# Side-chain replacements in an antibody Fv against a GGDEF domain-containing protein

The target, a GGDEF domain-containing protein from Oscillospiraceae: MKSWLHEKAQNAAPDDTAMVLRTDMGGLKAINDTFGHAEGDYGIRTVSNVVQSITSNDEICVRTGGDEFCLIGIGKYADDEPQRRTERFLKTLEAVGRSPDKPYEITASIGWASAPYSENVVSELLKTADERMYENKLMRKKNRI

The starting Fv: VH: QVQLQESGPGLVKPSETLSLTCTVSGFSDDLEVFHWVRQAPGKGLEWLGVIRGNGITAYNTPFTSRLTISVDTSKNQFSLKLSSVTAADTAVYYCARFDDSDELHWGQGTLVTVSS VL: EIVLTQSPDFQSVTPKEKVTITCRASQSVSSYLHWYQQKPDQSPKLLIKHASTLVSGIPSRFSGSGSGTDFTLTINSLEAEDAATYYCQQSYSSPETFGQGTKLEIK

Structure prediction before any mutation:
């Protein structure tokens, strides 16, 4: 991440946008505790593959924790690009995360942030996307009640 | 402080169903995971199965035809039924619960003897 | 099913000495290997989680190491209260399984 950001900073145009999406896998502990860590690892790989499927060659996908991922991009983005990526992520995960061969569903929470590129903006976007991911996580828990 | 207490008859006749209940103090949540483990006298530990608070189960392979684990979240209880018992099912039966730190907490255990 | 084989089955040990107990898995369990202590007429007590993480409240003379298929529980400077049976357990693949146990006695 740090070396990628340094390289992008040297090539960033004045009107570039920074975009961050953050995800975490839902219910990983319960999967691990019920079915074992091999099944939890399968779930993590599934989420990782879906994040990678929405990441372009000019962007980076990083695993930031055991069950957390982020997508970072610097470039020309339409105003609705983060939302379109989020919709693609969720639709793709719904399709691959509901397998008849598995006694569990693979789900994730997601949040995003974007702003005009400047030095250190990515660290602020990471915080904002994390807060929005957490809000999404709370909303998903309420809807399961 | 999470406490678990096994309860049930200490003596069961061969071919009958062994039935145990575990009462869990202070918590009921559809994501909690509860275990049953047994230990025959002088032998090692044997994992029987698990249940989530929402009723999803996983059983050890030798027990899949005889074992039922169930949960009653309104009573903070989960239960074990083992059908068609033999003397080989004589054991101390433990219930156990994961905490938020991935640490398994055990009940005191209850001895069940299968005998005529 | 993943089989866990402990060694030795039994050991008689002098206080203050270092004790090593091994656990071998029939296939990789990554780091999802745990160590329990069980004293007579008591429930098992977790000592080490995830191969090497010492559980809060467990004395620092206990340590764990390994990954994959080969794991070790070490007791540095054994104390009399450590006389017990020790079990490894894997949580990598259902069904969860235990080793056969290692009984430690104090001379």
């Amino acid at each position: 991440m740090k070396s990628w950001l340094h390289e992008k900073a040297q090539n960033a145009a004045p009107d570039d946008t920074a975009m961050v999406l953050r995800t975490d896998m839902g219910g990983l502990k319960a999967i691990n505790d019920t079915f074992g860590h091999a099944e939890g690892d399968y779930g993590i790989r599934t989420v990782s593959n879906v994040v990678q499927s929405i990441t372009s060659n000019d962007e980076i996908c990083v695993r930031t924790g055991g069950d957390e991922f982020c997508l970072i991009g610097i470039g020309k983005y339409a105003d609705d690009e983060p939302q379109r990526r989020t919709e693609r992520f969720l639709k793709t995960l719904e399709a691959v995360g509901r397998s008849p061969d598995k006694p569990y569903e693979i789900t994730a929470s997601i949040g995003w942030a974007s702003a005009p590129y400047s030095e250190n903006v990515v660290s602020e976007l990471l915080k904002t996307a994390d807060e929005r991911m957490y809000e999404n996580k709370l909303m998903r828990k309420k809807n399961r009640i | 402080q999470v406490q678990l207490q096994e309860s049930g008859p200490g003596l069961v006749k061969p071919s009958e169903t062994l039935s145990l209940t575990c009462t869990v103090s202070g918590f009921s949540d559809d994501l909690e995971v509860f275990h049953w483990v047994r230990q025959a006298p002088g032998k090692g530990l044997e994992w029987l199965g698990v249940i989530r608070g929402n009723g999803i189960t996983a059983y050890n392979t030798p027990f899949t035809s005889r074992l039922t684990i169930s949960v009653d979240t309104s009573k903070n209880q989960f239960s074990l039924k083992l059908s068609s018992v033999t003397a080989a099912d004589t054991a101390v039966y433990y219930c156990a619960r994961f905490d938020d730190s991935d640490e398994l907490h055990w009940g005191q255990g209850t001895l069940v003897t299968v005998s005529s | 099913e993943i089989v866990l084989t402990q060694s030795p089955d039994f050991q008689s040990v002098t206080p203050k000495e270092k004790v090593t107990i091994t656990c071998r898995a029939s296939q990789s369990v990554s780091s999802y290997l745990h160590w329990y202590q069980q004293k007579p007429d008591q429930s098992p007590k977790l000592l080490i989680k995830h191969a090497s993480t010492l559980v809060s409240g467990i004395p620092s003379r206990f340590s764990g190491s390994g990954s994959g298929t080969d794991f070790t529980l070490t007791i540095n400077s054994l104390e009399a209260e450590d006389a017990a049976t020790y079990y490894c357990q894997q949580s990598y693949s259902s069904p969860e399984t235990f080793g056969q146990g290692t009984k430690l006695e104090i001379k």

The site comprises helical residues Lys29, Ala30, Asp33, Thr34, Phe35, His37, Ala38 and Arg144, plus loop residues Gly27 and Gly36. Target residues have no prefix, while H: and L: mark the antibody's heavy and light chains, each numbered sequentially. All structures and effects on binding here are a prediction model's presumably reasonable guesses, and none is measured.

## CDR-H3 and the light-chain loops

Trial 1 puts tyrosine in place of H:Asp102 and is predicted to weaken binding. Neither this variant nor the start can be placed reliably on the target, so contacts cannot explain why.

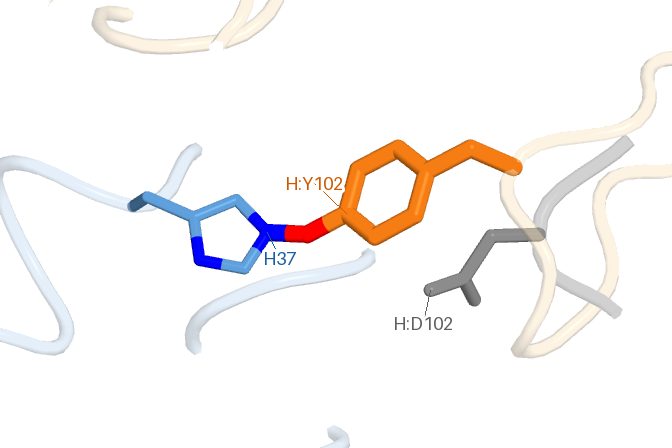
Tyrosine (orange) in place of H:Asp102 (gray) near target His37 (blue), with the old binder laid onto the new pose. Throughout, dashed lines are the polar contacts of just the one model drawn; the text goes by what most predictions agree on, which may be fewer bonds.

With serine in place of L:Tyr32, trial 2 leaves predicted binding about unchanged. Losing the ring has no apparent cost, though the docking remains uncertain.

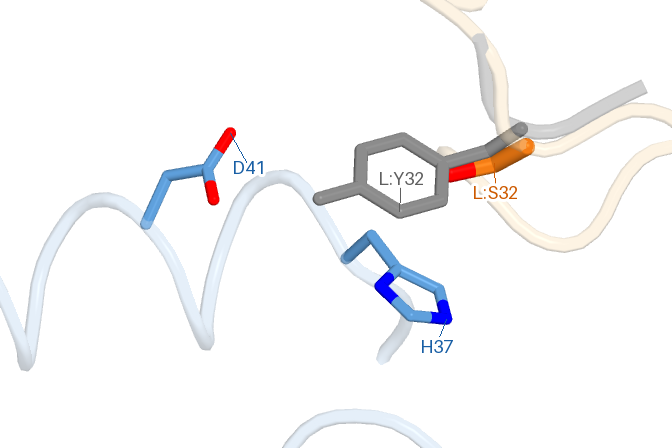
Serine in place of L:Tyr32, with His37 and Asp41.

Trial 3, aspartate in place of L:Tyr92, is predicted to be harmful. A large aromatic becomes a short acid, again without a dependable pose to interpret. The start remains the best design so far.

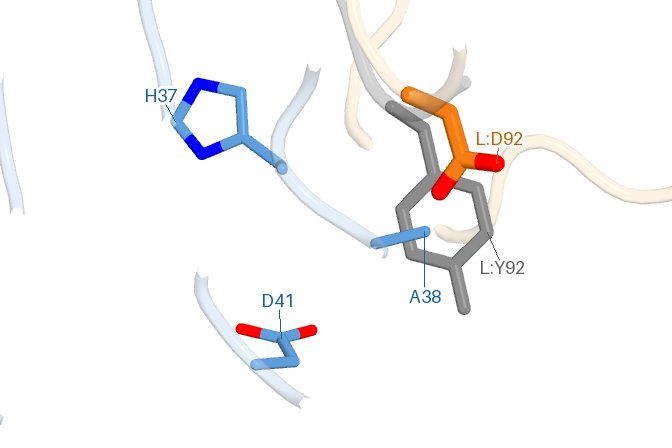
Aspartate in place of L:Tyr92, with His37, Ala38 and Asp41.

## CDR-H1, CDR-L1 and their neighbors

In trial 4, glutamate in place of H:Leu31 improves predicted binding. The Fv now has a well-defined pose, with the glutamate lying against Arg144 and forming a salt bridge to it. Leucine cannot pair with that positive charge, which probably explains the gain. The replacement is carried forward.

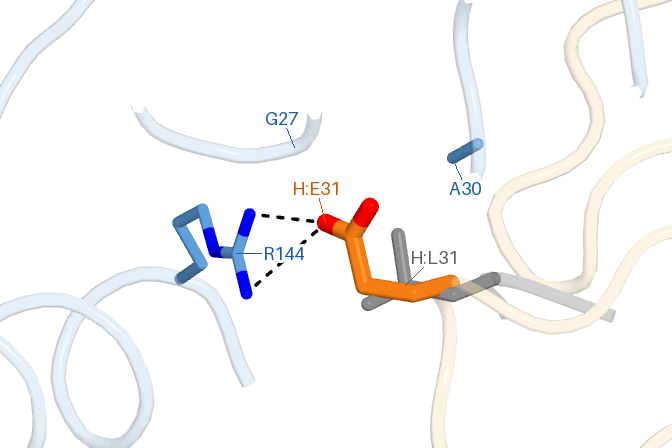
Glutamate in place of H:Leu31, with Gly27, Ala30 and Arg144.

Phenylalanine in place of L:Tyr32, in trial 5, is predicted to be harmless. Either ring rests against His37, suggesting that the hydroxyl is dispensable. Elsewhere, H:Arg52 gains contact with Thr34 and H:Asp29 loses a salt bridge to Lys141. Tyrosine stays.

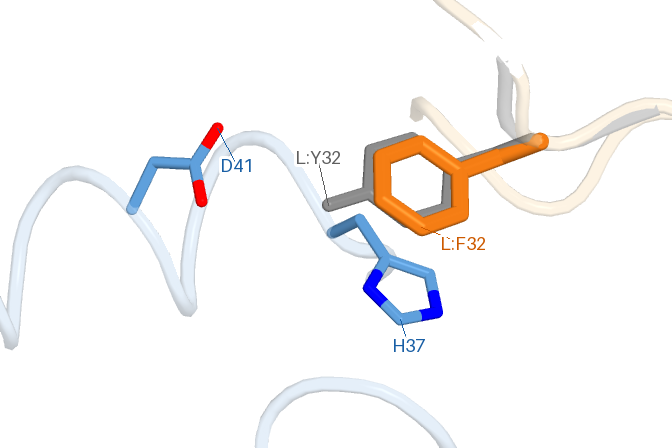
Phenylalanine in place of L:Tyr32, with His37 and Asp41.

Trial 6 combines histidine in place of H:Glu31, proline in place of H:Phe98 and leucine in place of L:Tyr32. The predicted effect is strongly negative, and the pose becomes uncertain. The replacements remove the acid paired with Arg144 and the rings against Asp33 and His37, and proline also restricts the backbone. Any of these could contribute.

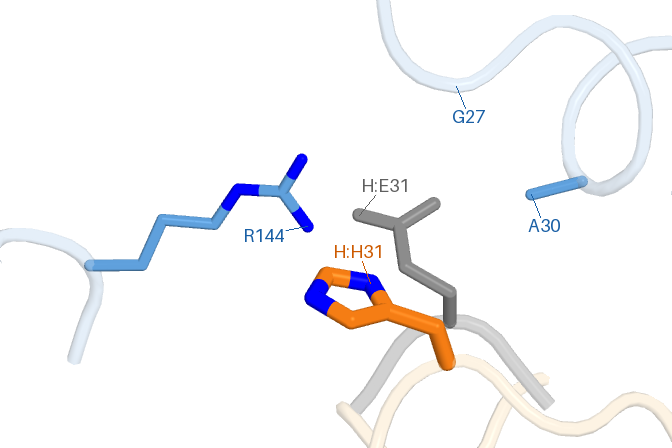
Histidine in place of H:Glu31, with Gly27, Ala30 and Arg144.

## The loops facing Lys29 through Ala38

Trial 7 puts glutamate in place of H:Asp100, and predicted binding is essentially unchanged. Both acids only graze Lys29, so the extra reach buys no salt bridge. Aspartate stays.

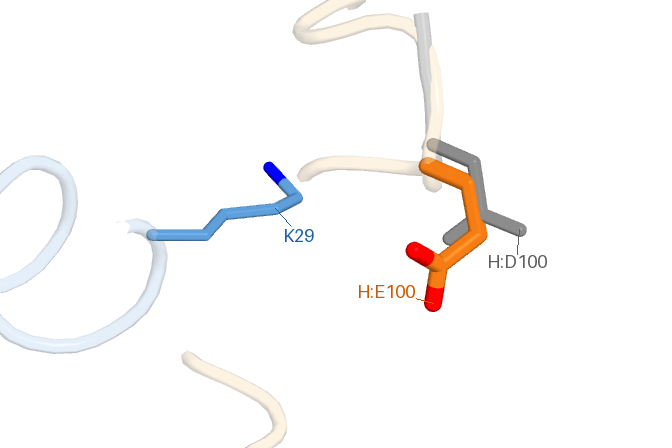
Glutamate in place of H:Asp100, with Lys29.

With valine in place of L:Tyr92, the trial 8 variant is predicted to bind more weakly. Tyrosine lies against His37 and Ala38 while its backbone hydrogen-bonds to theirs. Valine may support that arrangement less well, but its pose is too uncertain to show how.

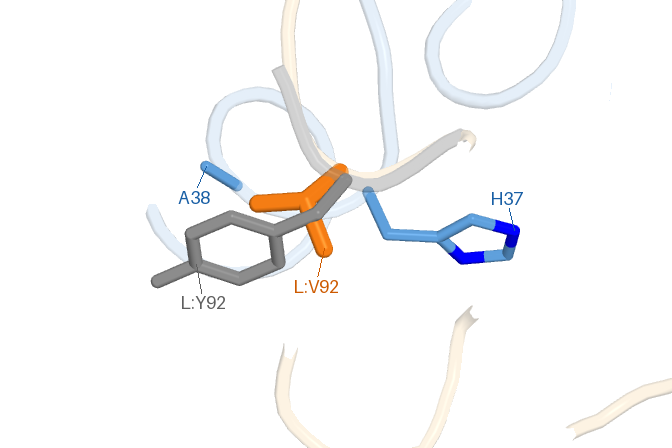
Valine in place of L:Tyr92, with His37 and Ala38.

Trial 9, alanine in place of H:Val33, is predicted to be helpful. Valine touches Ala30 and Asp33, whereas alanine touches only Asp33. Meanwhile, H:His35 gains a hydrogen bond to the backbone of Asp33, and H:Asp29 loses its salt bridge to Lys141. The smaller side chain may let the loop settle better against the helix. This becomes the best design so far.

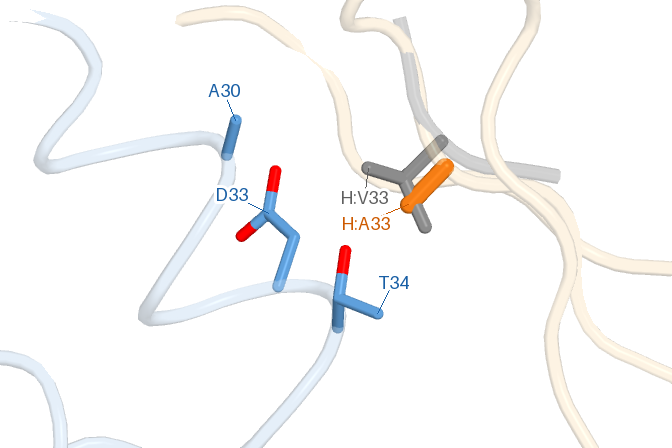
Alanine in place of H:Val33, with Ala30, Asp33 and Thr34.

Trial 10 brings glutamine in place of H:Asp29, tryptophan in place of H:Glu31 and leucine in place of H:Ala33. Predicted binding is greatly reduced, and no reliable pose remains. H:Asp29 only brushes Arg144, so losing the H:Glu31 salt bridge or crowding Asp33 seems a likelier cause, though neither is isolated.

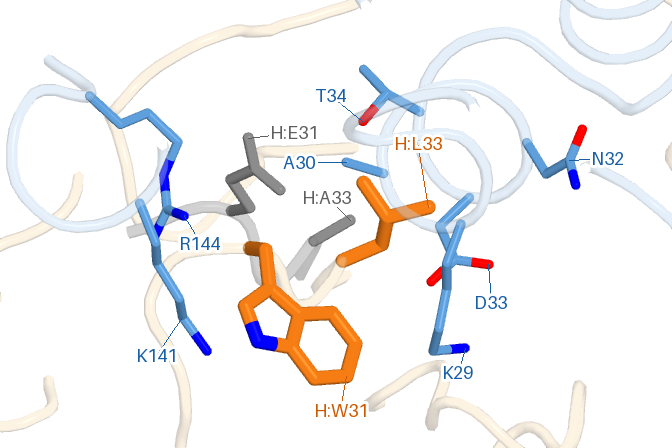
Leucine in place of H:Ala33 and tryptophan in place of H:Glu31, laid onto the earlier design's pose near Ala30, Asp33 and Arg144.

Tyrosine in place of H:Phe98, in trial 11, is predicted to strengthen binding greatly. Both rings sit against Asp33. A backbone hydrogen bond to Lys29 shifts from H:Asp99 to H:Tyr98, and H:Arg97 comes near the like-charged Lys29. The loop seems to adjust around the more polar ring, but these contacts do not explain so large a gain. Tyrosine joins H:Glu31 and H:Ala33 in the best design so far.

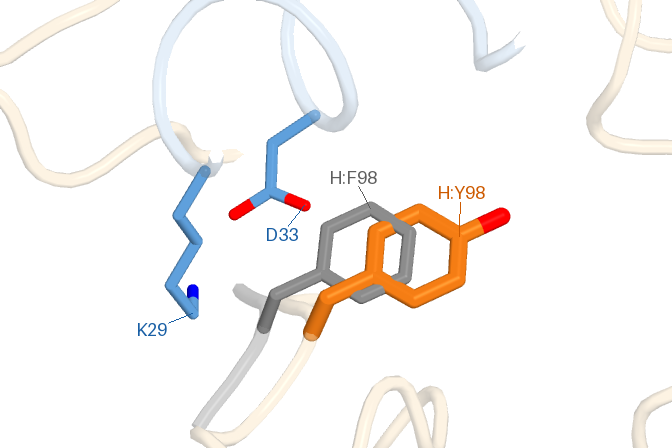
Tyrosine in place of H:Phe98, with Lys29 and Asp33.

Trial 12 has valine in place of H:Ala33, serine in place of H:Asp102 and glutamate in place of L:Tyr92, and is predicted to bind far more weakly. Valine adds contacts with Ala30 and Thr34, but it already trails alanine in trial 9. Serine removes a negative charge near Asp33 but gives up a hydrogen bond to His37. Glutamate keeps the backbone bonds and the Ala38 contact, losing the packing against His37.

Elsewhere, H:Ile56 and H:Ala58 settle against Phe35, and the Lys29 hydrogen bond returns to H:Asp99. The blame cannot be divided, but added packing evidently does not guarantee a better prediction.

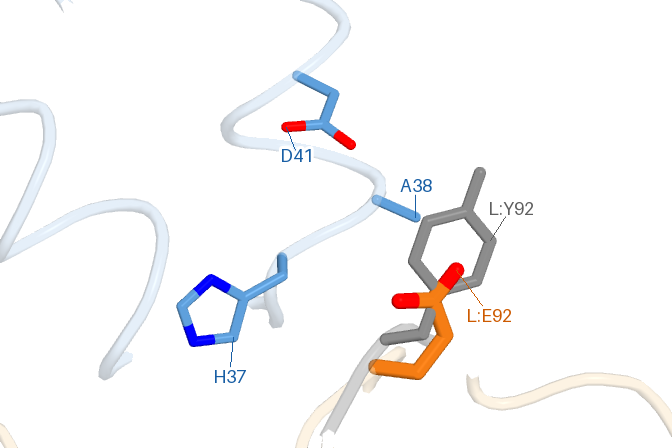
Glutamate in place of L:Tyr92, with His37, Ala38 and Asp41.

In trial 13, histidine in place of H:Ala33, tryptophan in place of H:Asp100 and tyrosine in place of H:Asp102 are together predicted to be very harmful. The Fv no longer docks convincingly. All three add bulk, plausibly crowding the surface around Lys29 and Asp33, and the aspartate that bonds to His37 is gone.

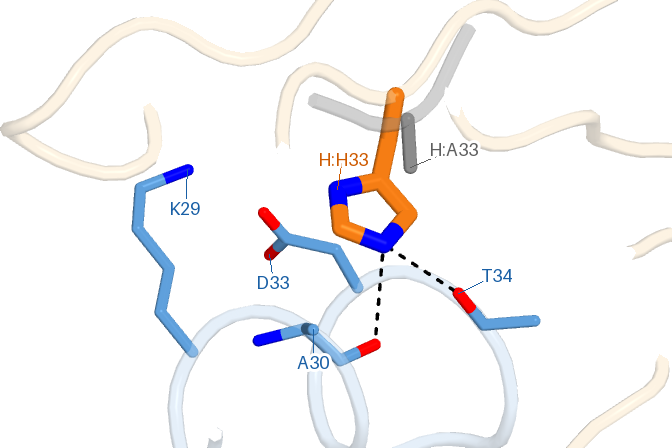
Histidine in place of H:Ala33, with Lys29, Ala30, Asp33 and Thr34.

## CDR-H2 and CDR-L3

Trial 14 puts glutamine in place of H:Ala58, and the predicted effect is neutral. Alanine skims Thr34 and Phe35, while glutamine makes fuller contact with Phe35 to no evident benefit. It is not kept.

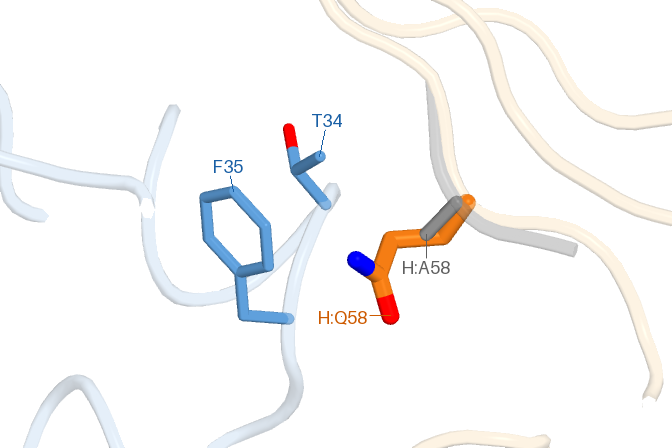
Glutamine in place of H:Ala58, with Thr34 and Phe35.

Threonine in place of L:Tyr92, in trial 15, is predicted to be harmless. The backbone bonds and Ala38 contact survive, packing against His37 goes, and L:Tyr32 gains a hydrogen bond to Asp41. The ring thus appears optional, although tyrosine stays. Threonine is shaped like valine, so its hydroxyl may explain the contrast with trial 8, but the heavy chain also differs between those trials.

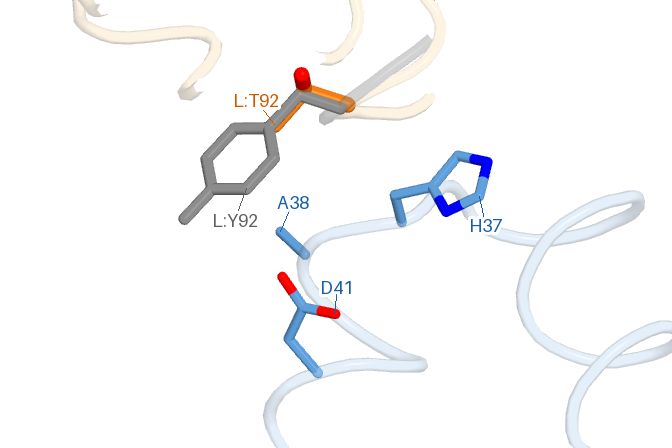
Threonine in place of L:Tyr92, with His37, Ala38 and Asp41.

Trial 16 combines glutamine in place of H:Arg52, asparagine in place of H:Ala58 and glutamine in place of L:Tyr92, and is predicted to bind more tightly. H:Gln52 trades arginine's contact with Ala30 for a hydrogen bond to Thr34. H:Asn58 bonds to the backbone of Thr34 and rests against Phe35. L:Gln92 keeps the backbone bonds and Ala38 contact, without the packing against His37.

Elsewhere, H:Glu31 now reaches Ala30, and H:Ala33 no longer packs against Asp33. Amides can both donate and accept hydrogen bonds, so the pair around Thr34 is a plausible source of the gain, though none of these replacements is tested alone. All three are kept.

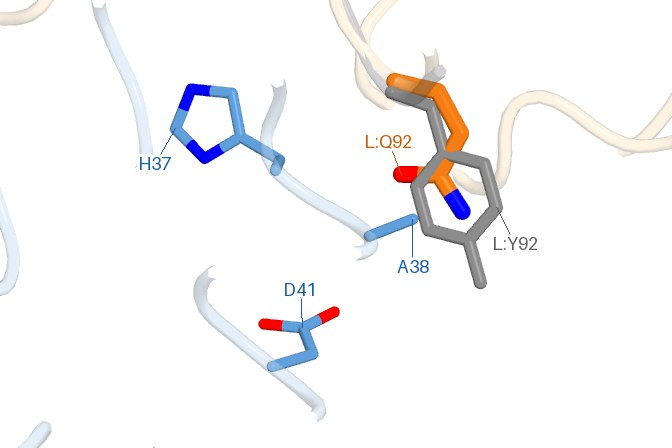
Glutamine in place of L:Tyr92, with His37, Ala38 and Asp41.

## The whole interface

The trial 16 design is the best overall, with predicted binding far stronger than the start's: VH: QVQLQESGPGLVKPSETLSLTCTVSGFSDDEEAFHWVRQAPGKGLEWLGVIQGNGITNYNTPFTSRLTISVDTSKNQFSLKLSSVTAADTAVYYCARYDDSDELHWGQGTLVTVSS VL: EIVLTQSPDFQSVTPKEKVTITCRASQSVSSYLHWYQQKPDQSPKLLIKHASTLVSGIPSRFSGSGSGTDFTLTINSLEAEDAATYYCQQSQSSPETFGQGTKLEIK

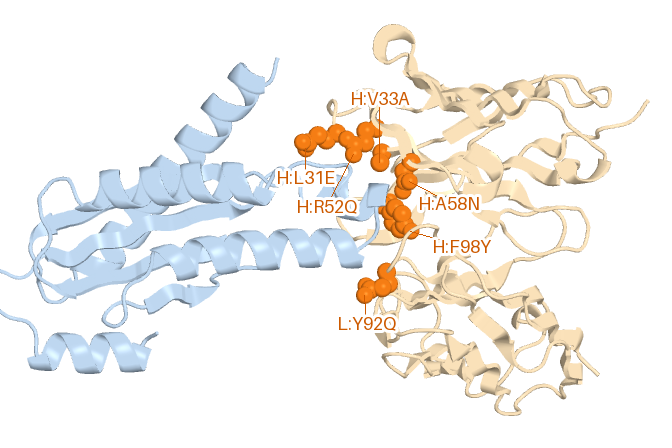
The final complex, with the target pale blue, the binder pale orange and side chains that differ from the start as orange spheres.

The predictions favor acids facing Arg144, where H:Asp30 and H:Glu31 both form salt bridges. Near Asp33, they favor tyrosine at H:98 and a small alanine at H:33, with H:His35 bonding to the target backbone. Around Thr34 and Phe35, the preferred combination has neutral amides at H:52 and H:58, supported by packing from H:Val50 and L:Ser94.

His37 is modelled with a hydrogen bond to H:Asp102, a ring against it from L:32, and backbone bonds to L:Ser91 and L:Gln92. Uncharged side chains with a polar group (tyrosine, threonine or glutamine) appear to suit L:92.

The predictions argue against aspartate or valine at L:92, tyrosine at H:102, added bulk at H:33 and giving up the acid at H:31.